# Minibinder variants against an archaeal dephospho-CoA kinase

Target, an archaeal dephospho-CoA kinase or a domain of it: MQELADFGNNNNNFLSRLECTMLLGVTGRNAAGKTTIVEWFVNQGWDGCSCSDAIRHWLRENGQEITRENLTQGGRTLRSQGGAGILAEMLLDRMNPEQNTIIDSIRTPDEVFALRSRDDFLLIEVNVPLDLRWRRMQERARDGDPVDYEFFLKQEDAEAIAEDSSGQALIATANLSDIVISNHGTLSELYESLEILISTFNQNV

Starting binder, 80 residues: MNMKEFILTFRRVFLFITGFYVGELELLGSKYKETGSEEIKRQFEETFEKFVNNLERFFKKMKERYKEAKEEDKREAARQ

Modelled complex:
Amino acid sequence: MQELADFGNNNNNFLSRLECTMLLGVTGRNAAGKTTIVEWFVNQGWDGCSCSDAIRHWLRENGQEITRENLTQGGRTLRSQGGAGILAEMLLDRMNPEQNTIIDSIRTPDEVFALRSRDDFLLIEVNVPLDLRWRRMQERARDGDPVDYEFFLKQEDAEAIAEDSSGQALIATANLSDIVISNHGTLSELYESLEILISTFNQNV
Amino acid sequence: MNMKEFILTFRRVFLFITGFYVGELELLGSKYKETGSEEIKRQFEETFEKFVNNLERFFKKMKERYKEAKEEDKREAARQ
């Protein structure tokens, strides 16, 4: 339980908290590579989290088990009580402001607006062609993935036009992006793009 | 935000966006020169278009933030 304290407080990174830290968010379609990007930044020493982490924290405080059903219902409850951006607000309250942070799976404009209370927030969209995302889902074989191409198309259409207050929240969120990474090639090519991105940060004084 | 915060935010975000896209364009340009690939050429052109569009959006946002910073400094001065 002490690993965060060991890392966040021992360094003379005071300037990073006030002037030099960055907050990144990642949005994009399922199987676009969001998790790969977040994991890459974590390996570079960044803190990684997601809006689901806010729900998990809330569930634990309420003595509830971490299940898919409880995460879904908890998210609905929290948003109905605190508004569409509440999960992002909860993350802002809990994150280490002295640490570079990347937030996975931003899905709504309200979450983006909450995160932009940080002057240094940038939103990354990960873009991948539909056919390539289908192939990647087949290779990963995750529970809940569509069983065939027609079902995959139905899921994609439902996600693209999913009802919240704006109607097409994921598309609207991507339109707010500051950086677009095209993940259309190999993993090595994705890593080249990420190296370019982080080298700009590391050279920025 | 006040004006000092605006300048820092503008600098940080501008350098981050331009550094990324210029770096990507350099990488794709080198790959095209080496391979002659029409796919790499298409990627270069697409990346440049995204760069221009995102810079335009960024500058529109920064004009709004600049106005906000001027008003904030005005309110701060009045709070003496």

The binder meets the site with two helices. Helix 1 covers a hydrophobic patch that includes target M22, L122, I179, L197 and F201, bordered by the polar target residues D119 and S193. Helix 2 runs alongside the target stretch from S177 to H184. Residues not labelled as the target's belong to the binder.

Every structure and binding outcome here is computed, not measured. Each design makes one edit to the running best, which at first is the starting binder.

Design 1. E24F replaces a helix 1 glutamate that hydrogen-bonds to target S193. Predicted binding is weaker, and the edit is dropped. The variant cannot be placed reliably on the target, so its contacts are unknown, but a phenyl ring has no way to keep that hydrogen bond.

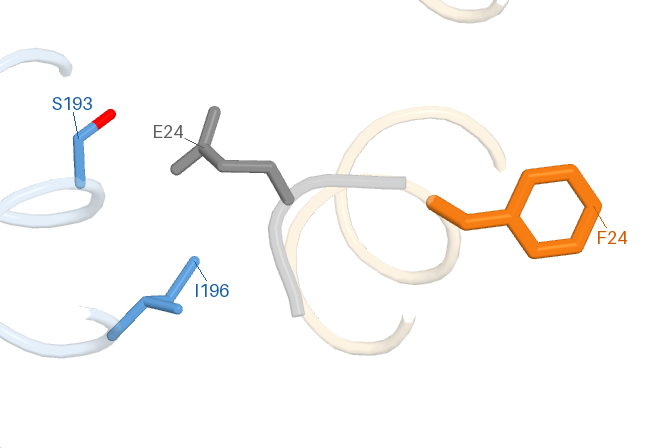
E24F overlaid on the earlier design's pose near target S193 and I196, with the old side chain gray, the new one orange and target residues blue. Here and below, any dashes link polar atoms that lie close in one sampled model; the text counts only contacts that most of the models share.

Design 2. K31H changes a helix 1 lysine that only grazes target E189. The design scores level with the running best, so K31 stays. The histidine finds no lasting partner, and L27 loses its contact with target E192. Both contacts appear to add little at this stage.

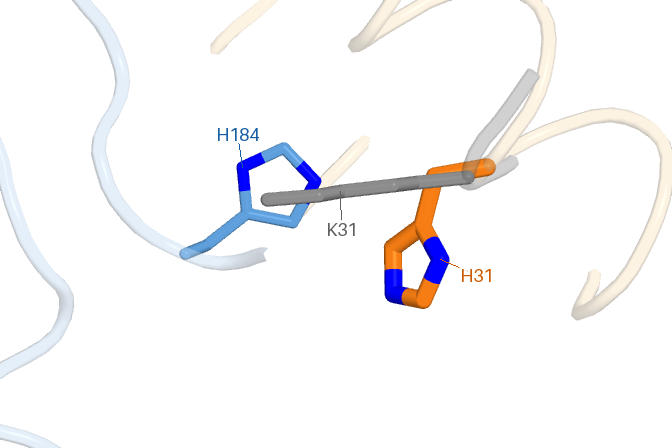
K31H with target H184, the old binder overlaid on the new pose.

Design 3. F16E puts a carboxylate in place of a helix 1 ring that sits against target M22, L24, L122, L197 and F201. It comes out far behind in the prediction and is discarded. No dependable pose emerges. The likely cost is lost hydrophobic packing, together with a charge that this nonpolar patch cannot compensate.

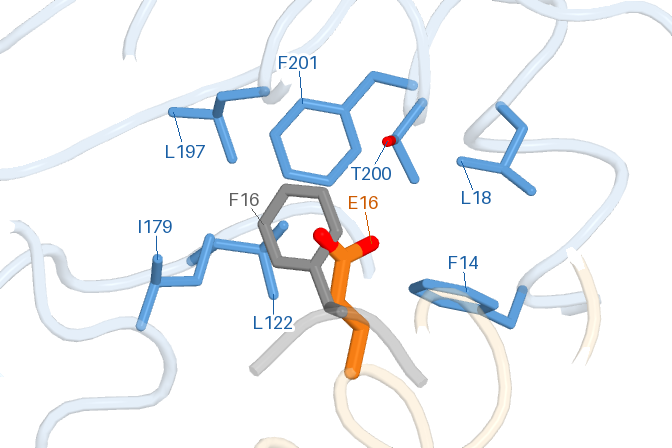
F16E among target F14, L18, L122, I179, L197, T200 and F201.

Design 4. Y21F removes the hydroxyl from a helix 1 tyrosine that rests on target I179 and hydrogen-bonds to the backbone of target V180. The predicted effect is neutral, and Y21 is retained. The phenylalanine only brushes target D178, I179 and V180, while T9 loses contact with target D119 and Q43 with target H184. The tyrosine's hydrogen bond seems dispensable.

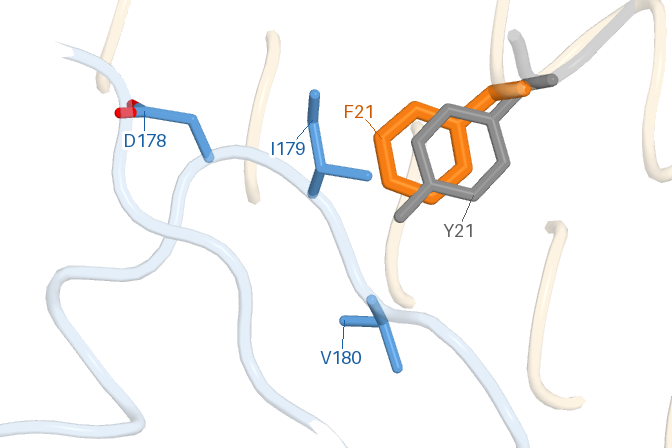
Y21F beside target D178, I179 and V180.

Design 5. F16L puts a smaller, aliphatic side chain where the phenylalanine meets the hydrophobic patch. Predicted binding is about the same, and the running best stands. Leucine still reaches target M22, L122 and F201, though not target L24 or L197. Set beside F16E, this suggests that nonpolar character matters more here than the ring itself.

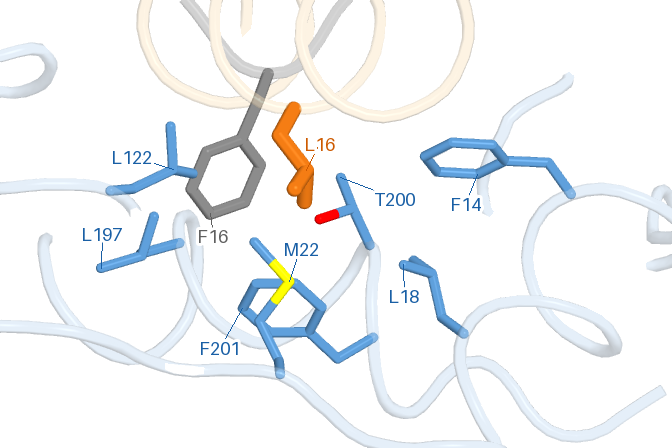
F16L among target F14, L18, M22, L122, L197, T200 and F201.

Design 6. R57E reverses the charge of a helix 2 arginine that hydrogen-bonds to the backbone of target S177. The two designs come out about even in the prediction, so R57 remains. The glutamate makes no persistent contact, which implies that the arginine's bond is worth little in this design.

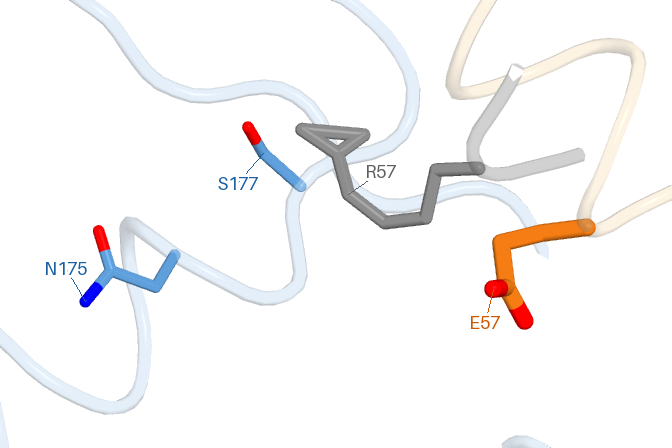
R57E near target N175 and S177.

Design 7. E24A trims the helix 1 glutamate that bonds to target S193 down to a methyl group. The edit is expected to reduce affinity and is not kept. The pose is too uncertain to show contacts. Since a large and a small nonpolar residue both fall behind, the missing polar group is a likelier cause than size.

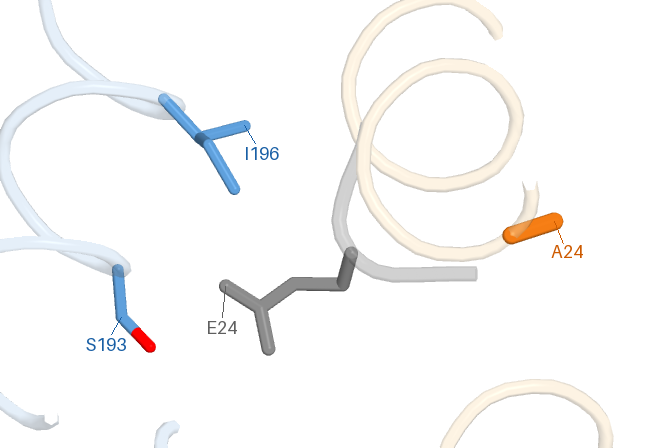
E24A overlaid on the earlier design's pose, with target S193 and I196.

Design 8. K50N exchanges a helix 2 lysine lying against target V180 for a shorter, neutral amide. Predicted binding is much stronger, and this becomes the running best. Asparagine keeps the contact with target V180, and the changes appear elsewhere: E46 hydrogen-bonds to target H184, R57 adds contact with target N175 and a hydrogen bond to target S177, and F16 loses target L24. A shorter, uncharged side chain may let helix 2 settle better against the target strand.

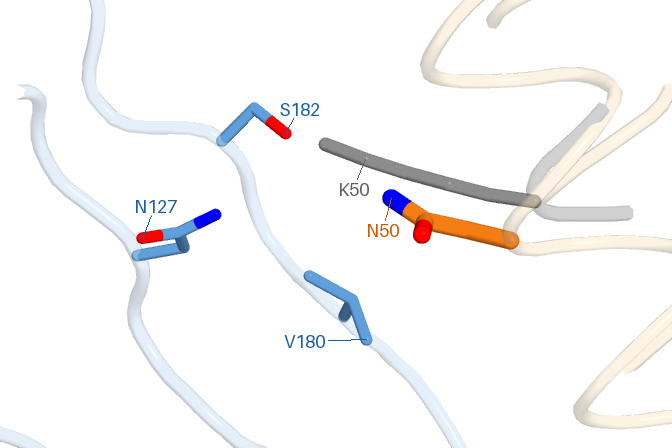
K50N with target N127, V180 and S182.

Design 9. I17V, made on the K50N background, shortens a helix 1 isoleucine in marginal contact with target D178 and I179. Expected affinity hardly moves, and I17 stays. Valine sits against target I179, so either branched hydrophobic residue seems to fit.

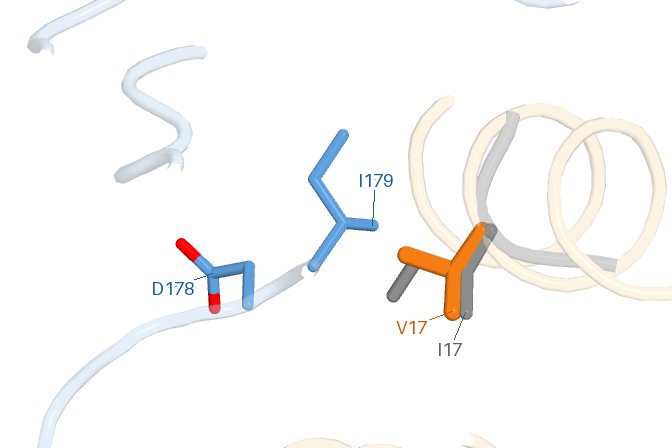
I17V next to target D178 and I179.

Design 10. E5R reverses a charge early in helix 1, where the glutamate leans on target F14. The predicted effect is positive, and the edit joins K50N in the running best. The arginine forms a salt bridge with target D119, while R65 loses its own bridge to that residue and F16 regains target L24. A positive side chain probably suits this acidic target loop better than a negative one.

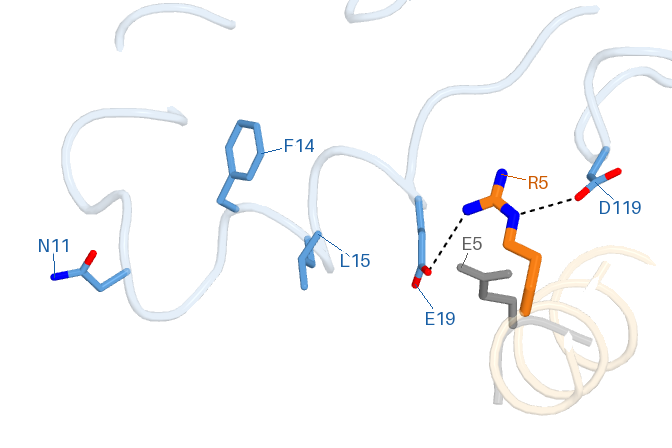
E5R with target N11, F14, L15, E19 and D119.

Design 11. R12M replaces a helix 1 arginine that touches target E19 and hydrogen-bonds to the backbone of target E19 and T21. The design scores far below the running best and is set aside. Methionine lies against target C20, M22 and D120 instead, and L27 loses target I196. The lost hydrogen bonds may contribute, as may a poor fit of the nonpolar side chain beside acidic target D120; this design does not separate the two.

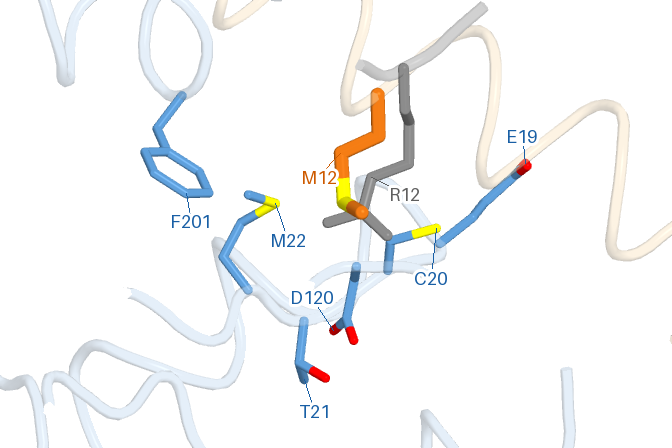
R12M among target E19, C20, T21, M22, D120 and F201.

Design 12. G19S adds a small polar side chain where a helix 1 glycine just reaches target I196 and T200. Predicted binding is much weaker, so the glycine stays. Serine contacts target T200 and hydrogen-bonds to it, but L15 loses target N204 and L27 loses target I196. Even a small side chain may push helix 1 away from the target helix, outweighing the new bond.

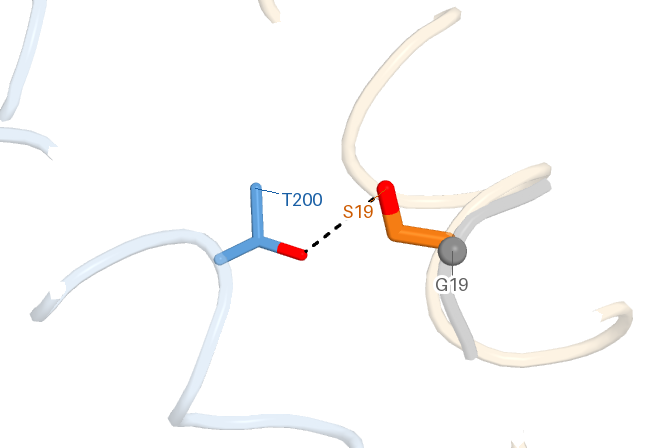
G19S facing target T200.

Design 13. G19Q places a longer, flexible amide at the same glycine, close to target I196 and T200. The predicted effect is strongly negative, and the running best is unchanged. Glutamine rests on target T200, and new contacts join R12 to target M22, F20 to target I196 and K31 to target E189, the last a salt bridge. However, L15 again loses target N204, and hydrogen bonds from R12 to the target T21 backbone and from R57 to target S177 disappear. Both edits at this position point to a lack of room.

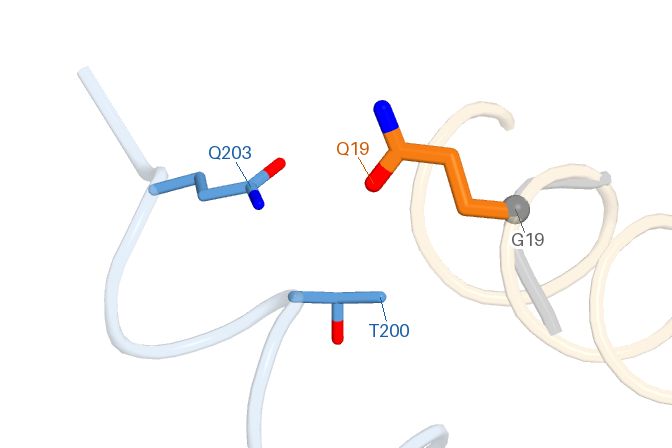
G19Q facing target T200 and Q203.

Design 14. V13Q swaps a helix 1 valine that touches target L122 for a longer, polar residue. It comes out ahead in the prediction and is carried forward with E5R/K50N. Glutamine keeps the contact with target L122 and adds a hydrogen bond to the backbone of target D119, while R57 gains one to the backbone of target A174. Its methylene groups apparently preserve the packing while the amide reaches a partner unavailable to valine.

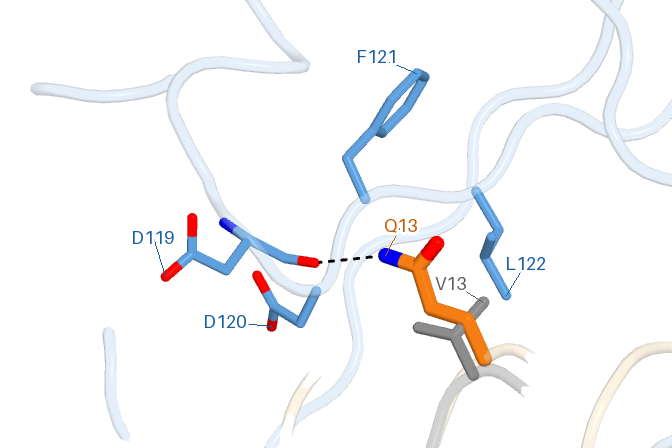
V13Q beside target D119, D120, F121 and L122.

Design 15. R65F puts an aromatic ring in place of a helix 2 arginine that now hydrogen-bonds to the backbone of target R116. No clear change in affinity is predicted, and the edit is not adopted. Phenylalanine has no stable contact with the target, so this position probably contributes little.

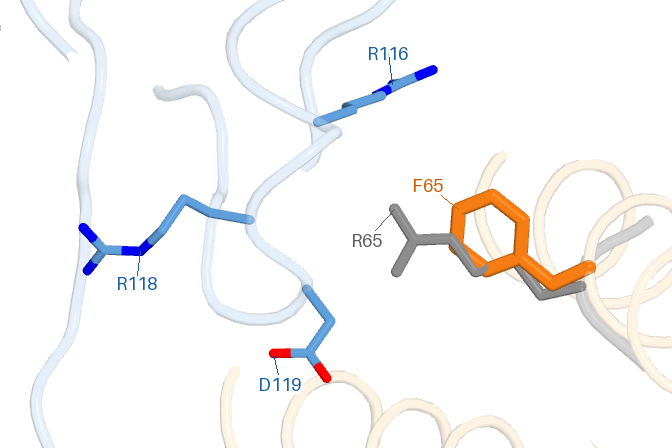
R65F near target R116, R118 and D119.

Design 16. R12H substitutes an imidazole for the helix 1 arginine bonded to the backbone of target E19 and T21. It scores about the same as the running best, which keeps R12. Histidine settles against target M22 and F201 without those hydrogen bonds, and R57 loses its bond to target A174. Losing the arginine's bonds therefore seems insufficient to explain R12M. Histidine may compensate by packing while remaining polar, though the contacts do not settle this, and only this background includes V13Q.

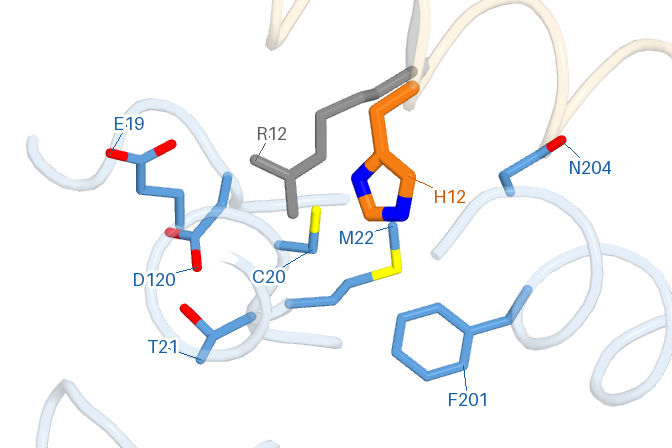
R12H among target E19, C20, T21, M22, D120, F201 and N204.

The best overall is design 14, E5R/V13Q/K50N. Its predicted binding is much stronger than that of the starting binder, and its interface is modelled with confidence.

Final sequence: MNMKRFILTFRRQFLFITGFYVGELELLGSKYKETGSEEIKRQFEETFENFVNNLERFFKKMKERYKEAKEEDKREAARQ

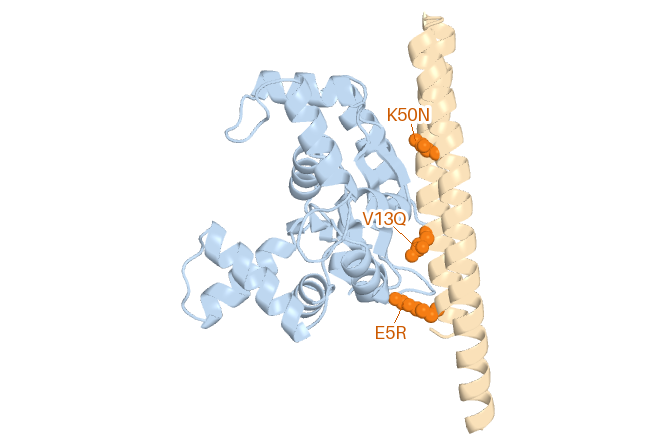
The whole final complex, with the target pale blue, the binder pale orange and the E5R/V13Q/K50N side chains as orange spheres.

Against this target, the predictions favor a hydrophobic center on helix 1 with polar contacts around it. Position 16 calls for a nonpolar side chain, phenylalanine or leucine, against target L122 and F201. I17, F20 and Y21 extend the packing over target I179; valine is tolerated at 17 and phenylalanine at 21, while F20 is untested. Glycine is preferred at 19, opposite target T200.

Around that center, the predictions favor glutamate at 24 for target S193, and arginine at 5 and glutamine at 13 for the side chain and backbone of target D119, respectively. Position 12 accepts arginine or histidine. On helix 2, asparagine in place of lysine at 50, against target V180, gives the largest predicted gain, whereas the edits tried at 31, 57 and 65 make little difference. The changes to avoid, all expected to reduce affinity, are a carboxylate at 16, an added side chain at 19, methionine at 12 and a nonpolar residue at 24.